# Side-chain swaps in an antibody Fv against a phage tail assembly protein

The starting design is an antibody Fv that sits against a largely helical face of its target, a phage tail assembly protein. All structures and binding effects here are inferred by computation, not observed in experiments.

Target: MDTVTVKLNYPTAFDGVVRDSLTLRRPKVRDMRAAQKVAAGDEDGQELALFAALAEVAPSDLEGMDLDDYHRLQDAYFRFRTPRKDQPADAQKAGEAPADRASDVAA

Starting design: VH: QVQLVQSGAEVKKPGSSVKVSCKASGGDFELLNISWVRQAPGQGLEYLGYIGLMYDTIRYNQKFKGRVTITADKSTSTAYMELSSLRSEDTAVYYCARISGSKFYRDRKAYWGQGTMVTVSS VL: DVVMTQSPLSLPVTLGQPASISCRSSQSLVRSNGDTELYWFQQRPGQSPRRLIYKVSNRDSGVPDRFSGSGSGTDFTLKISRVEAEDVGVYYCMQLLALPFTFGQGTKLEIK

Folding the sequences together gives this model.
Amino acid sequence: MDTVTVKLNYPTAFDGVVRDSLTLRRPKVRDMRAAQKVAAGDEDGQELALFAALAEVAPSDLEGMDLDDYHRLQDAYFRFRTPRKDQPADAQKAGEAPADRASDVAA
Amino acid sequence: QVQLVQSGAEVKKPGSSVKVSCKASGGDFELLNISWVRQAPGQGLEYLGYIGLMYDTIRYNQKFKGRVTITADKSTSTAYMELSSLRSEDTAVYYCARISGSKFYRDRKAYWGQGTMVTVSS
Amino acid sequence: DVVMTQSPLSLPVTLGQPASISCRSSQSLVRSNGDTELYWFQQRPGQSPRRLIYKVSNRDSGVPDRFSGSGSGTDFTLKISRVEAEDVGVYYCMQLLALPFTFGQGTKLEIK
């Protein structure tokens, strides 16, 4: 799948609309360029720019997320960059710690 | 926890090149920005550049004017720094490190390799 | 380049007494988003550097609370409330605002 959906435990407004989920798409070259335009040394800004591009939301709206939900968003991005040995069927449930959960991350 | 383990000490002649490796273990290599910093004997710290694997970025200190090349091999979780056209003033300990941090998001711990002594002498 | 100037360069201190290290940048280290990109590192004799403080005042995990950072804009301070023997080493400030990222000259802390 080309996307993964993160369920938000703490619904948050994006462009004025409260959502209980965000959907990330797989990164493309243009998405990396958005992060690359942020000044070197500003890792938080680079990450916000990348995730905002992937979720098609404003970077400032991501700052309104609960930190636990933001960490789950980070974990969803990691799944795009790492091969899965035992791919689960629930890729739409990104953002949970990928401890020893069986295959469920396809979206 | 991440560990950064560097390649061993090297002795080089002026005009040659050196390539120092930095292997990451115990963490997600593709989430790291790996910086390279050097320290001449008895001197302070000097920044060389970084490679950011999460964002596919590479940035250099312009002082080195293309003499430094930073690369990575994701399949082996290893970053590399190559310094060409070596001079005696390039004699230093070379470190790989993850330096930056965040006060609000996931804790981005700092990690330093053990350092690699590069000696340039005729 | 952003020049980072530390003072003092040599800091002999009696055990149990406070120590203070100043760092001044040649330009503001404040990003447009409000973050200030000033970092402090400790290098004990024979060891790799270790980050103590990130973004002015945030202590890394495992750094004793006797270390604190403060400052704004261009003027920053690292304080050690009660110096212990293990604090011997060289302390560096660093800016991560603009390439090339630059360090101060270092402050060598010694026990009298």

Numbering is sequential along each chain. Binder residues carry VH or VL, and all others belong to the target.

CDR-H2 lays VH Tyr55 against target Ala35, Gln46, Glu47 and Leu50, while VH Asp56 forms a salt bridge with Arg81. CDR-H3 reaches Glu43, Asp44, His71 and Asp75, and VL sits by the target loop from Ala40 to Asp42.

## VH Ser100→Ile and VL Glu37→Asn

Problem: What happens with a bulky isoleucine in CDR-H3 and a neutral asparagine in CDR-L1?

Solution: The pair is predicted to weaken binding. VH Ser100 hydrogen-bonds to target Glu43, which an isoleucine side chain cannot do, and VL Glu37 lies near Asp42. The variant cannot be placed reliably, so its contacts are unknown.

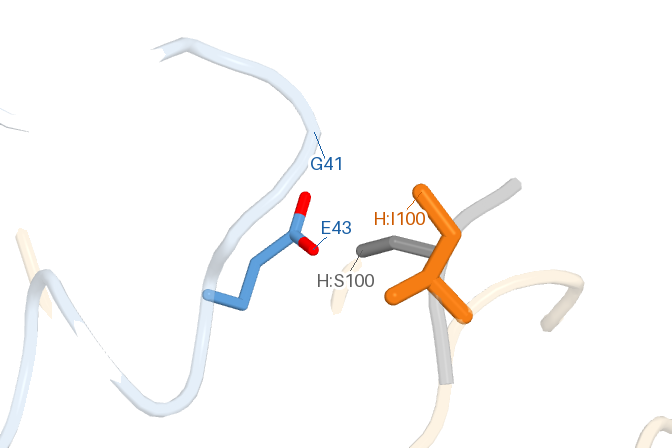
VH Ser100→Ile, with the old side chain gray, the new one orange, and target Gly41 and Glu43 blue. Only one of the repeated predictions is pictured each time, with dashes for its possible hydrogen bonds; some don't hold up in repeat predictions, and the text doesn't count them.

## VH Gly101→Pro and VH Arg106→Tyr

Problem: How does CDR-H3 respond to a proline and a tyrosine?

Solution: This variant is expected to be a weaker binder, and its position is uncertain. VH Arg106 rests against target His71 and pairs with Asp75. Tyrosine lacks that charge and proline restricts the backbone, so either could be responsible.

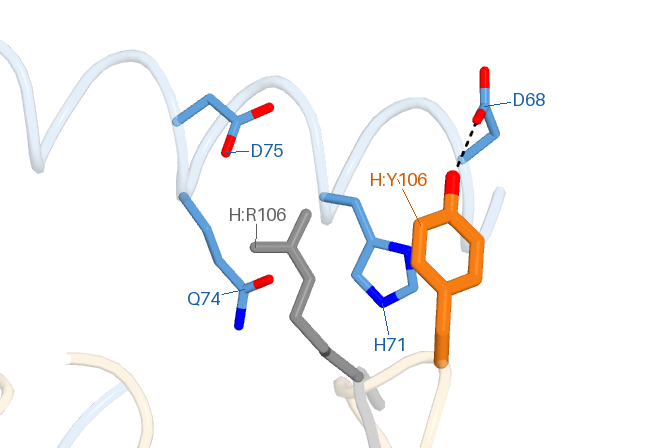
VH Arg106→Tyr beside target His71 and Asp75.

## VL Glu37→Thr

Problem: What does replacing this CDR-L1 acid with threonine do?

Solution: It is predicted to weaken binding. Removing a negative charge near target Asp42 looks helpful, yet no dependable complex emerges, as with the asparagine variant. The contacts do not explain this.

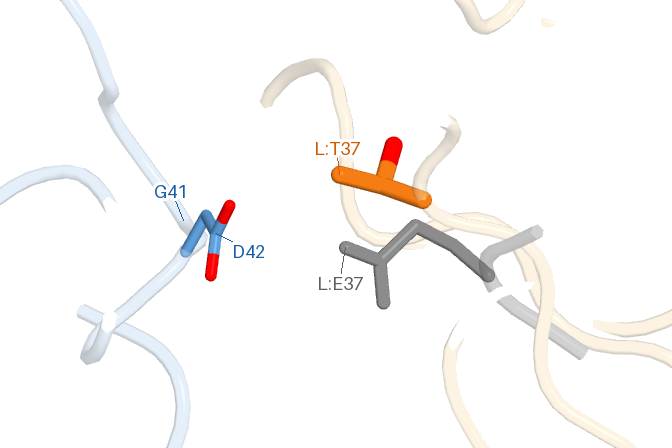
VL Glu37→Thr near target Gly41 and Asp42.

## VL Arg31→Lys

Problem: Can lysine stand in for arginine in CDR-L1?

Solution: A weaker binder is expected, so the starting design stays. VL Arg31 lies against target Asp42. Its broad guanidinium group may suit that loop better than an amine, though the lysine variant's placement is too uncertain to tell.

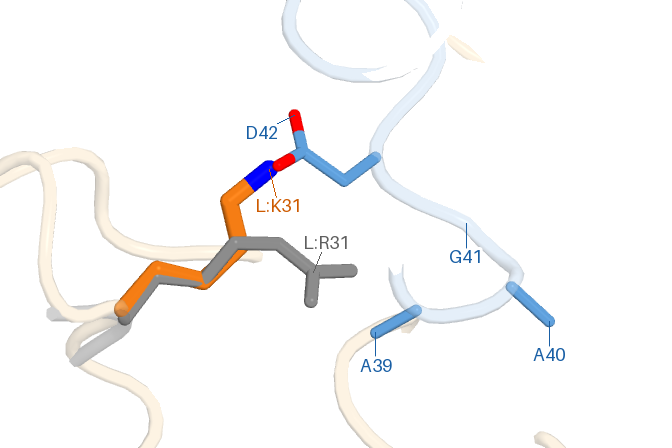
VL Arg31→Lys, overlaid on the earlier pose, beside target Ala39 to Asp42.

## VH Leu31→Ile and VL Leu96→Thr

Problem: What do beta-branched side chains do in CDR-H1 and CDR-L3?

Solution: Predicted binding is about the same, and neither swap is kept. Although the Fv shifts, VH Ile31 meets target Phe78 as leucine does, and VL position 96 only grazes Ala40 and Gly41 either way.

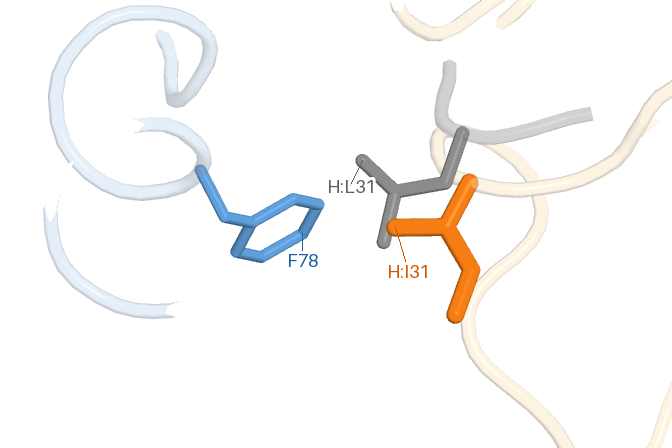
VH Leu31→Ile beside target Phe78.

## VH Tyr55→Leu and VH Thr57→Asp

Problem: How does CDR-H2 fare with a smaller hydrophobe and an added acid?

Solution: The variant is expected to be a much stronger binder and becomes the best design so far. VH Leu55 gives up tyrosine's contacts with target Glu47 but nestles among Met32, Ala35, Gln36, Gln46 and Leu50. VH Asp57 stays against Gln36 and adds a hydrogen bond to Gln46.

As the Fv moves, VL Arg31 gains a salt bridge to Asp42 and VH Asn33 loses its hydrogen bond to Glu43. Better fit and the new polar contacts may all contribute, and neither swap can take sole credit.

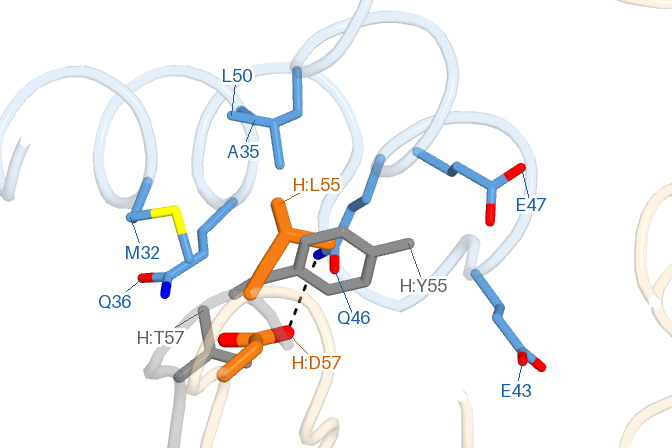
VH Tyr55→Leu and VH Thr57→Asp among target Met32, Ala35, Gln36, Gln46, Glu47 and Leu50.

## VH Met54→Tyr and VH Ser102→Tyr

Problem: What follows from adding tyrosines to CDR-H2 and CDR-H3?

Solution: Binding is predicted to weaken. VH Tyr54 gains a hydrogen bond to target Glu47 but lacks methionine's contact with Phe51. VH Tyr102 leans on Glu43, giving up serine's hydrogen bond to Asp44. The rings may displace the Fv, since VH Leu55 leaves Leu50 and the VL Arg31 salt bridge breaks.

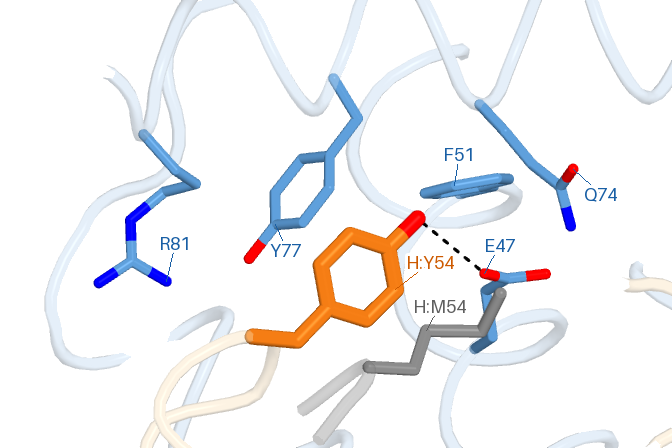
VH Met54→Tyr among target Glu47, Phe51, Tyr77 and Arg81.

## VH Leu53→Ile and VH Arg98→Met

Problem: What about isoleucine in CDR-H2 with methionine in CDR-H3?

Solution: A far weaker binder is expected. VH position 53 loses only a glancing contact with target Arg81, but VH Met98 cannot keep arginine's salt bridge to Glu43. The shifted Fv also loses the bridges from VH Asp56 and VL Arg31, which a new one from VH Glu30 to Arg81 apparently cannot offset.

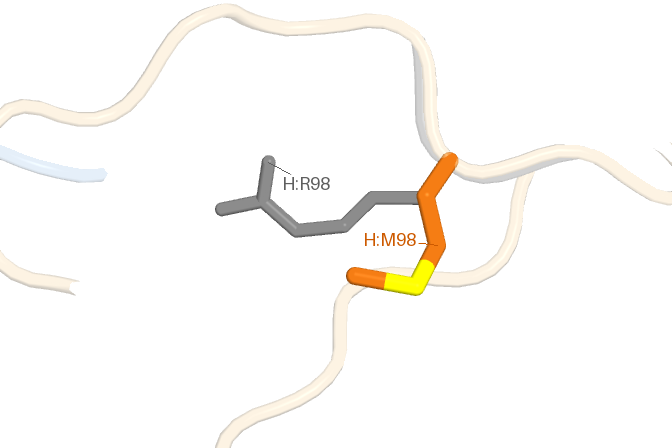
VH Arg98→Met, with the old binder overlaid on the new pose and no target residue close enough to draw.

## VH Tyr50→Trp and VH Tyr105→Ser

Problem: What if a CDR-H2 ring grows while a CDR-H3 ring is removed?

Solution: Predicted binding is essentially unchanged, and the pair is set aside. VH Tyr50 rests on target Gly41, whereas tryptophan only skims Gly41 and Gln46. VH position 105 trades a faint contact with Gln74 for one with His71, so little seems to be at stake.

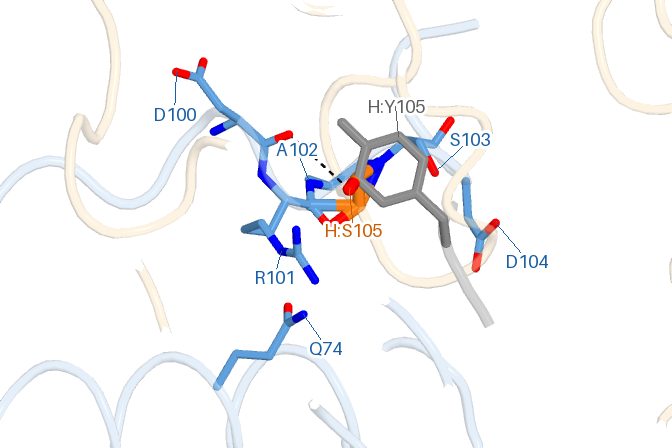
VH Tyr105→Ser near target Gln74 and the target stretch from Asp100 to Asp104.

## VL Phe101→Met

Problem: How does a flexible methionine compare with a ring in CDR-L3?

Solution: The swap is predicted to weaken binding. VL Phe101 covers target Gly41, while methionine finds no lasting contact in the shifted complex. Glycine leaves its backbone exposed, which plausibly suits a flat ring.

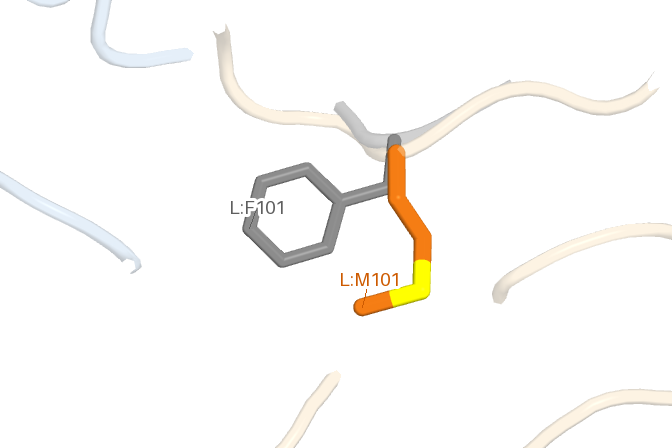
VL Phe101→Met, with the old binder overlaid on the new pose and no target residue within drawing range.

## VH Leu55→Phe and VL Arg31→Lys

Problem: What comes of phenylalanine in CDR-H2 together with lysine in CDR-L1?

Solution: This is expected to be a much weaker binder. VH Phe55 keeps leucine's neighbours and adds target Glu47, but the Fv shifts, perhaps to accommodate the ring. VL Lys31 keeps the Asp42 salt bridge but loses arginine's hydrogen bond to the Gly41 backbone. Lysine alone is unfavorable in the starting design, so it may share the blame.

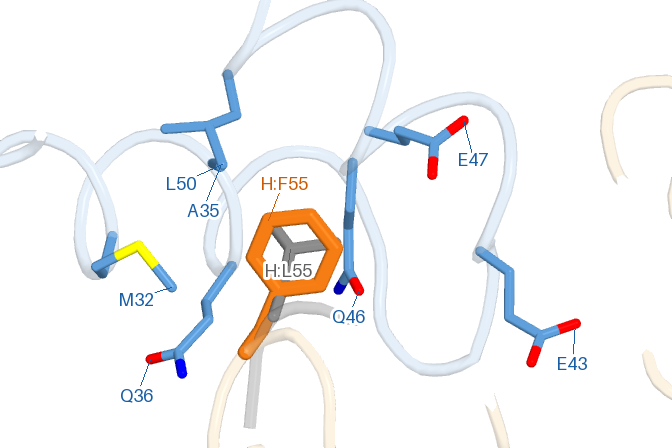
VH Leu55→Phe among target Met32, Ala35, Gln36, Gln46, Glu47 and Leu50.

## VH Leu31→Arg

Problem: What does a long, positive side chain do in CDR-H1?

Solution: It is predicted to strengthen binding and is carried forward. In the best design so far, VH Leu31 merely brushes target Glu43. With a shift in pose, arginine lies along Phe78 and forms a salt bridge with Asp75. It seems to suit a site where an aromatic ring adjoins an acid.

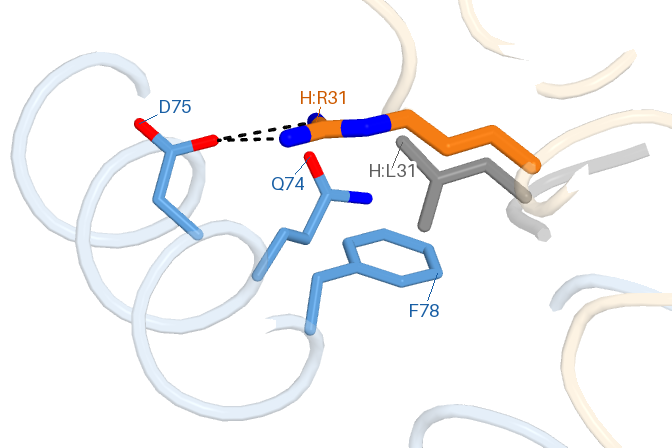
VH Leu31→Arg beside target Gln74, Asp75 and Phe78.

## VH Arg59→Asp and VH Tyr105→Ser

Problem: What results from reversing a CDR-H2 charge while trimming a CDR-H3 ring to serine?

Solution: A stronger binder is expected, and both swaps are kept. VH Asp59 abandons arginine's contacts with target Ala40 and the Gln36 backbone. VH Tyr105, in the current pose, hydrogen-bonds to Glu43 and presses on Gln74, whereas serine just grazes His71 and Gln74.

Elsewhere VH Met54 gains contact with Phe51, but the local losses do not explain the improvement. Neither swap is tested alone.

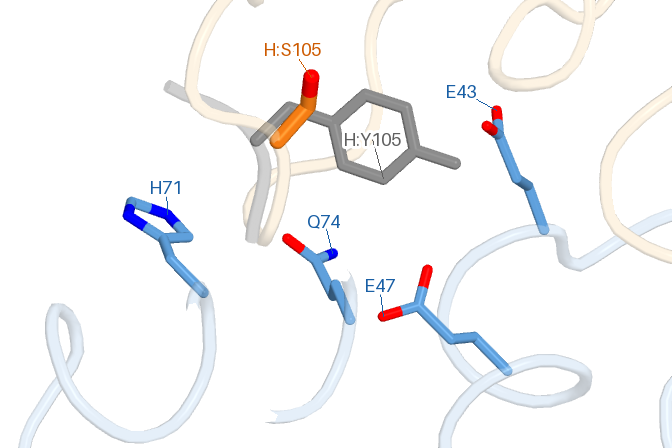
VH Tyr105→Ser near target Glu43, His71 and Gln74.

## VH Asp57→Asn and VH Arg106→Lys

Problem: Do conservative swaps in CDR-H2 and CDR-H3 matter?

Solution: Together they are predicted to weaken binding. VH Asn57 still hydrogen-bonds to target Gln46, and VH Lys106 still pairs with Asp75. Neighbouring VH Asp56, however, loses its backbone hydrogen bond to Gln36, which may account for some of the cost.

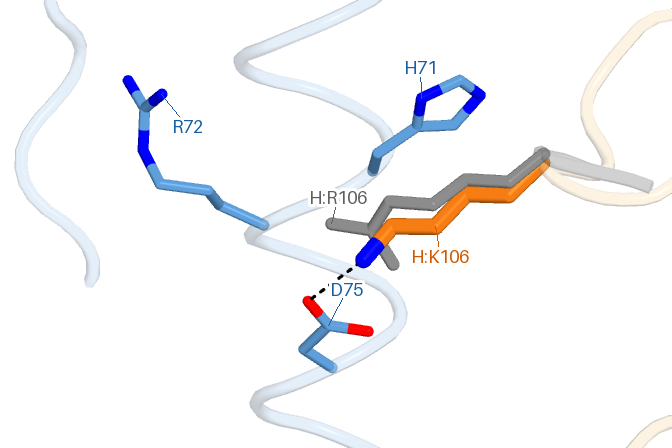
VH Arg106→Lys beside target His71, Arg72 and Asp75.

## VH Phe104→Tyr

Problem: What is an extra hydroxyl worth in CDR-H3?

Solution: Expected binding stays level, so phenylalanine remains. Both rings sit against target Asp44, Leu48 and Tyr70, with backbone hydrogen bonds to His71 and Gln74. Tyrosine adds a hydrogen bond to Glu63, which may only repay the cost of shedding water.

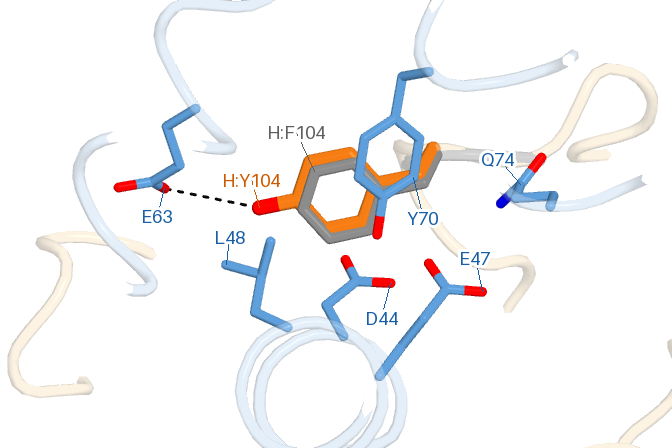
VH Phe104→Tyr among target Asp44, Leu48, Glu63 and Tyr70.

## VH Arg31→Gln and VH Ile58→Ala

Problem: How do glutamine in CDR-H1 and alanine in CDR-H2 fare?

Solution: They are predicted to weaken binding sharply. VH Gln31 still touches target Phe78 but loses the Asp75 salt bridge. VH position 58 has no stable target contact either way, though isoleucine may support the loop. The Fv shifts, losing backbone hydrogen bonds from VH Asp56 to Gln36 and VH Phe104 to Gln74.

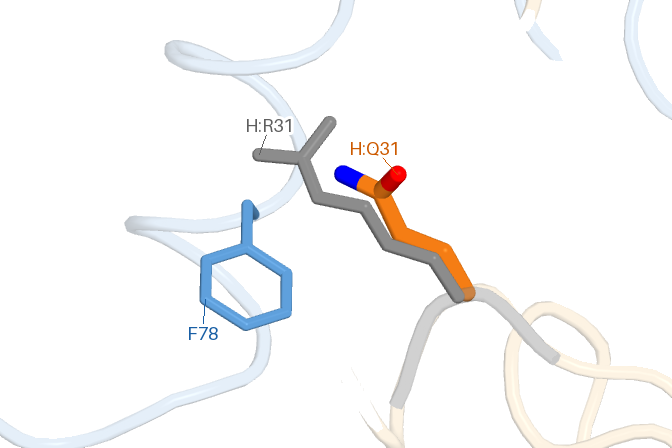
VH Arg31→Gln near target Phe78, with the old binder overlaid on the new pose.

## VH Glu30→Ile and VL Arg31→Asn

Problem: What happens when CDR-H1 and CDR-L1 each exchange a charge for a neutral residue?

Solution: The variant is expected to be a far weaker binder. VH position 30 touches target Phe78 either way. VL Asn31 meets Val38 in place of arginine's bonds to Gly41 and Asp42, a likely cost. In the altered pose, VH Leu55 also leaves Leu50, and VH Asp57 loses its hydrogen bond to Gln46.

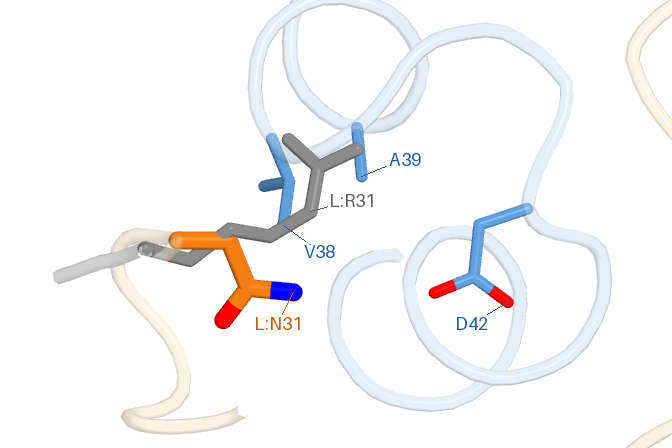
VL Arg31→Asn near target Val38, Ala39 and Asp42, with the old binder overlaid on the new pose.

## The overall best design

The best design carries VH Leu31→Arg, VH Tyr55→Leu, VH Thr57→Asp, VH Arg59→Asp and VH Tyr105→Ser. Its interface is confidently modelled, and it is expected to be a much stronger binder than the start.

Final design: VH: QVQLVQSGAEVKKPGSSVKVSCKASGGDFERLNISWVRQAPGQGLEYLGYIGLMLDDIDYNQKFKGRVTITADKSTSTAYMELSSLRSEDTAVYYCARISGSKFSRDRKAYWGQGTMVTVSS VL: DVVMTQSPLSLPVTLGQPASISCRSSQSLVRSNGDTELYWFQQRPGQSPRRLIYKVSNRDSGVPDRFSGSGSGTDFTLKISRVEAEDVGVYYCMQLLALPFTFGQGTKLEIK

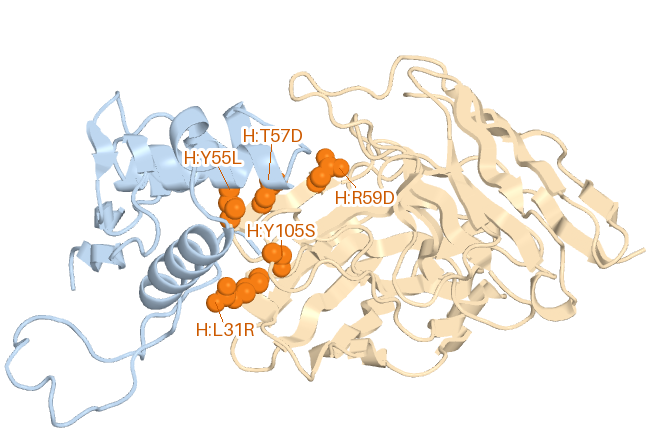
The final complex, with the target pale blue, the binder pale orange and side chains that differ from the start as orange spheres.

## What this target wants

The predictions favor arginines facing the target's acids: VH Arg31 and VH Arg106 at Asp75, and VL Arg31 at Asp42. In CDR-H2 they favor compact VH Leu55 near Leu50 together with acidic VH Asp57 at Gln46, while VH Met54 reaches Phe51 and VH Asp56 pairs with Arg81. Rings suit VH position 104, against Leu48 and Tyr70, and VL position 101, over Gly41. Short VH Asp59 and VH Ser105 are favored as a pair, despite little direct contact.

The predictions disfavor replacing those arginines, even with lysine, removing VH Arg98 or VL Glu37, and putting bulky side chains in place of VH Ser100 or VH Ser102 or rings at VH positions 54 and 55. Many of these cautions rest on paired swaps, so they are less certain for any single position.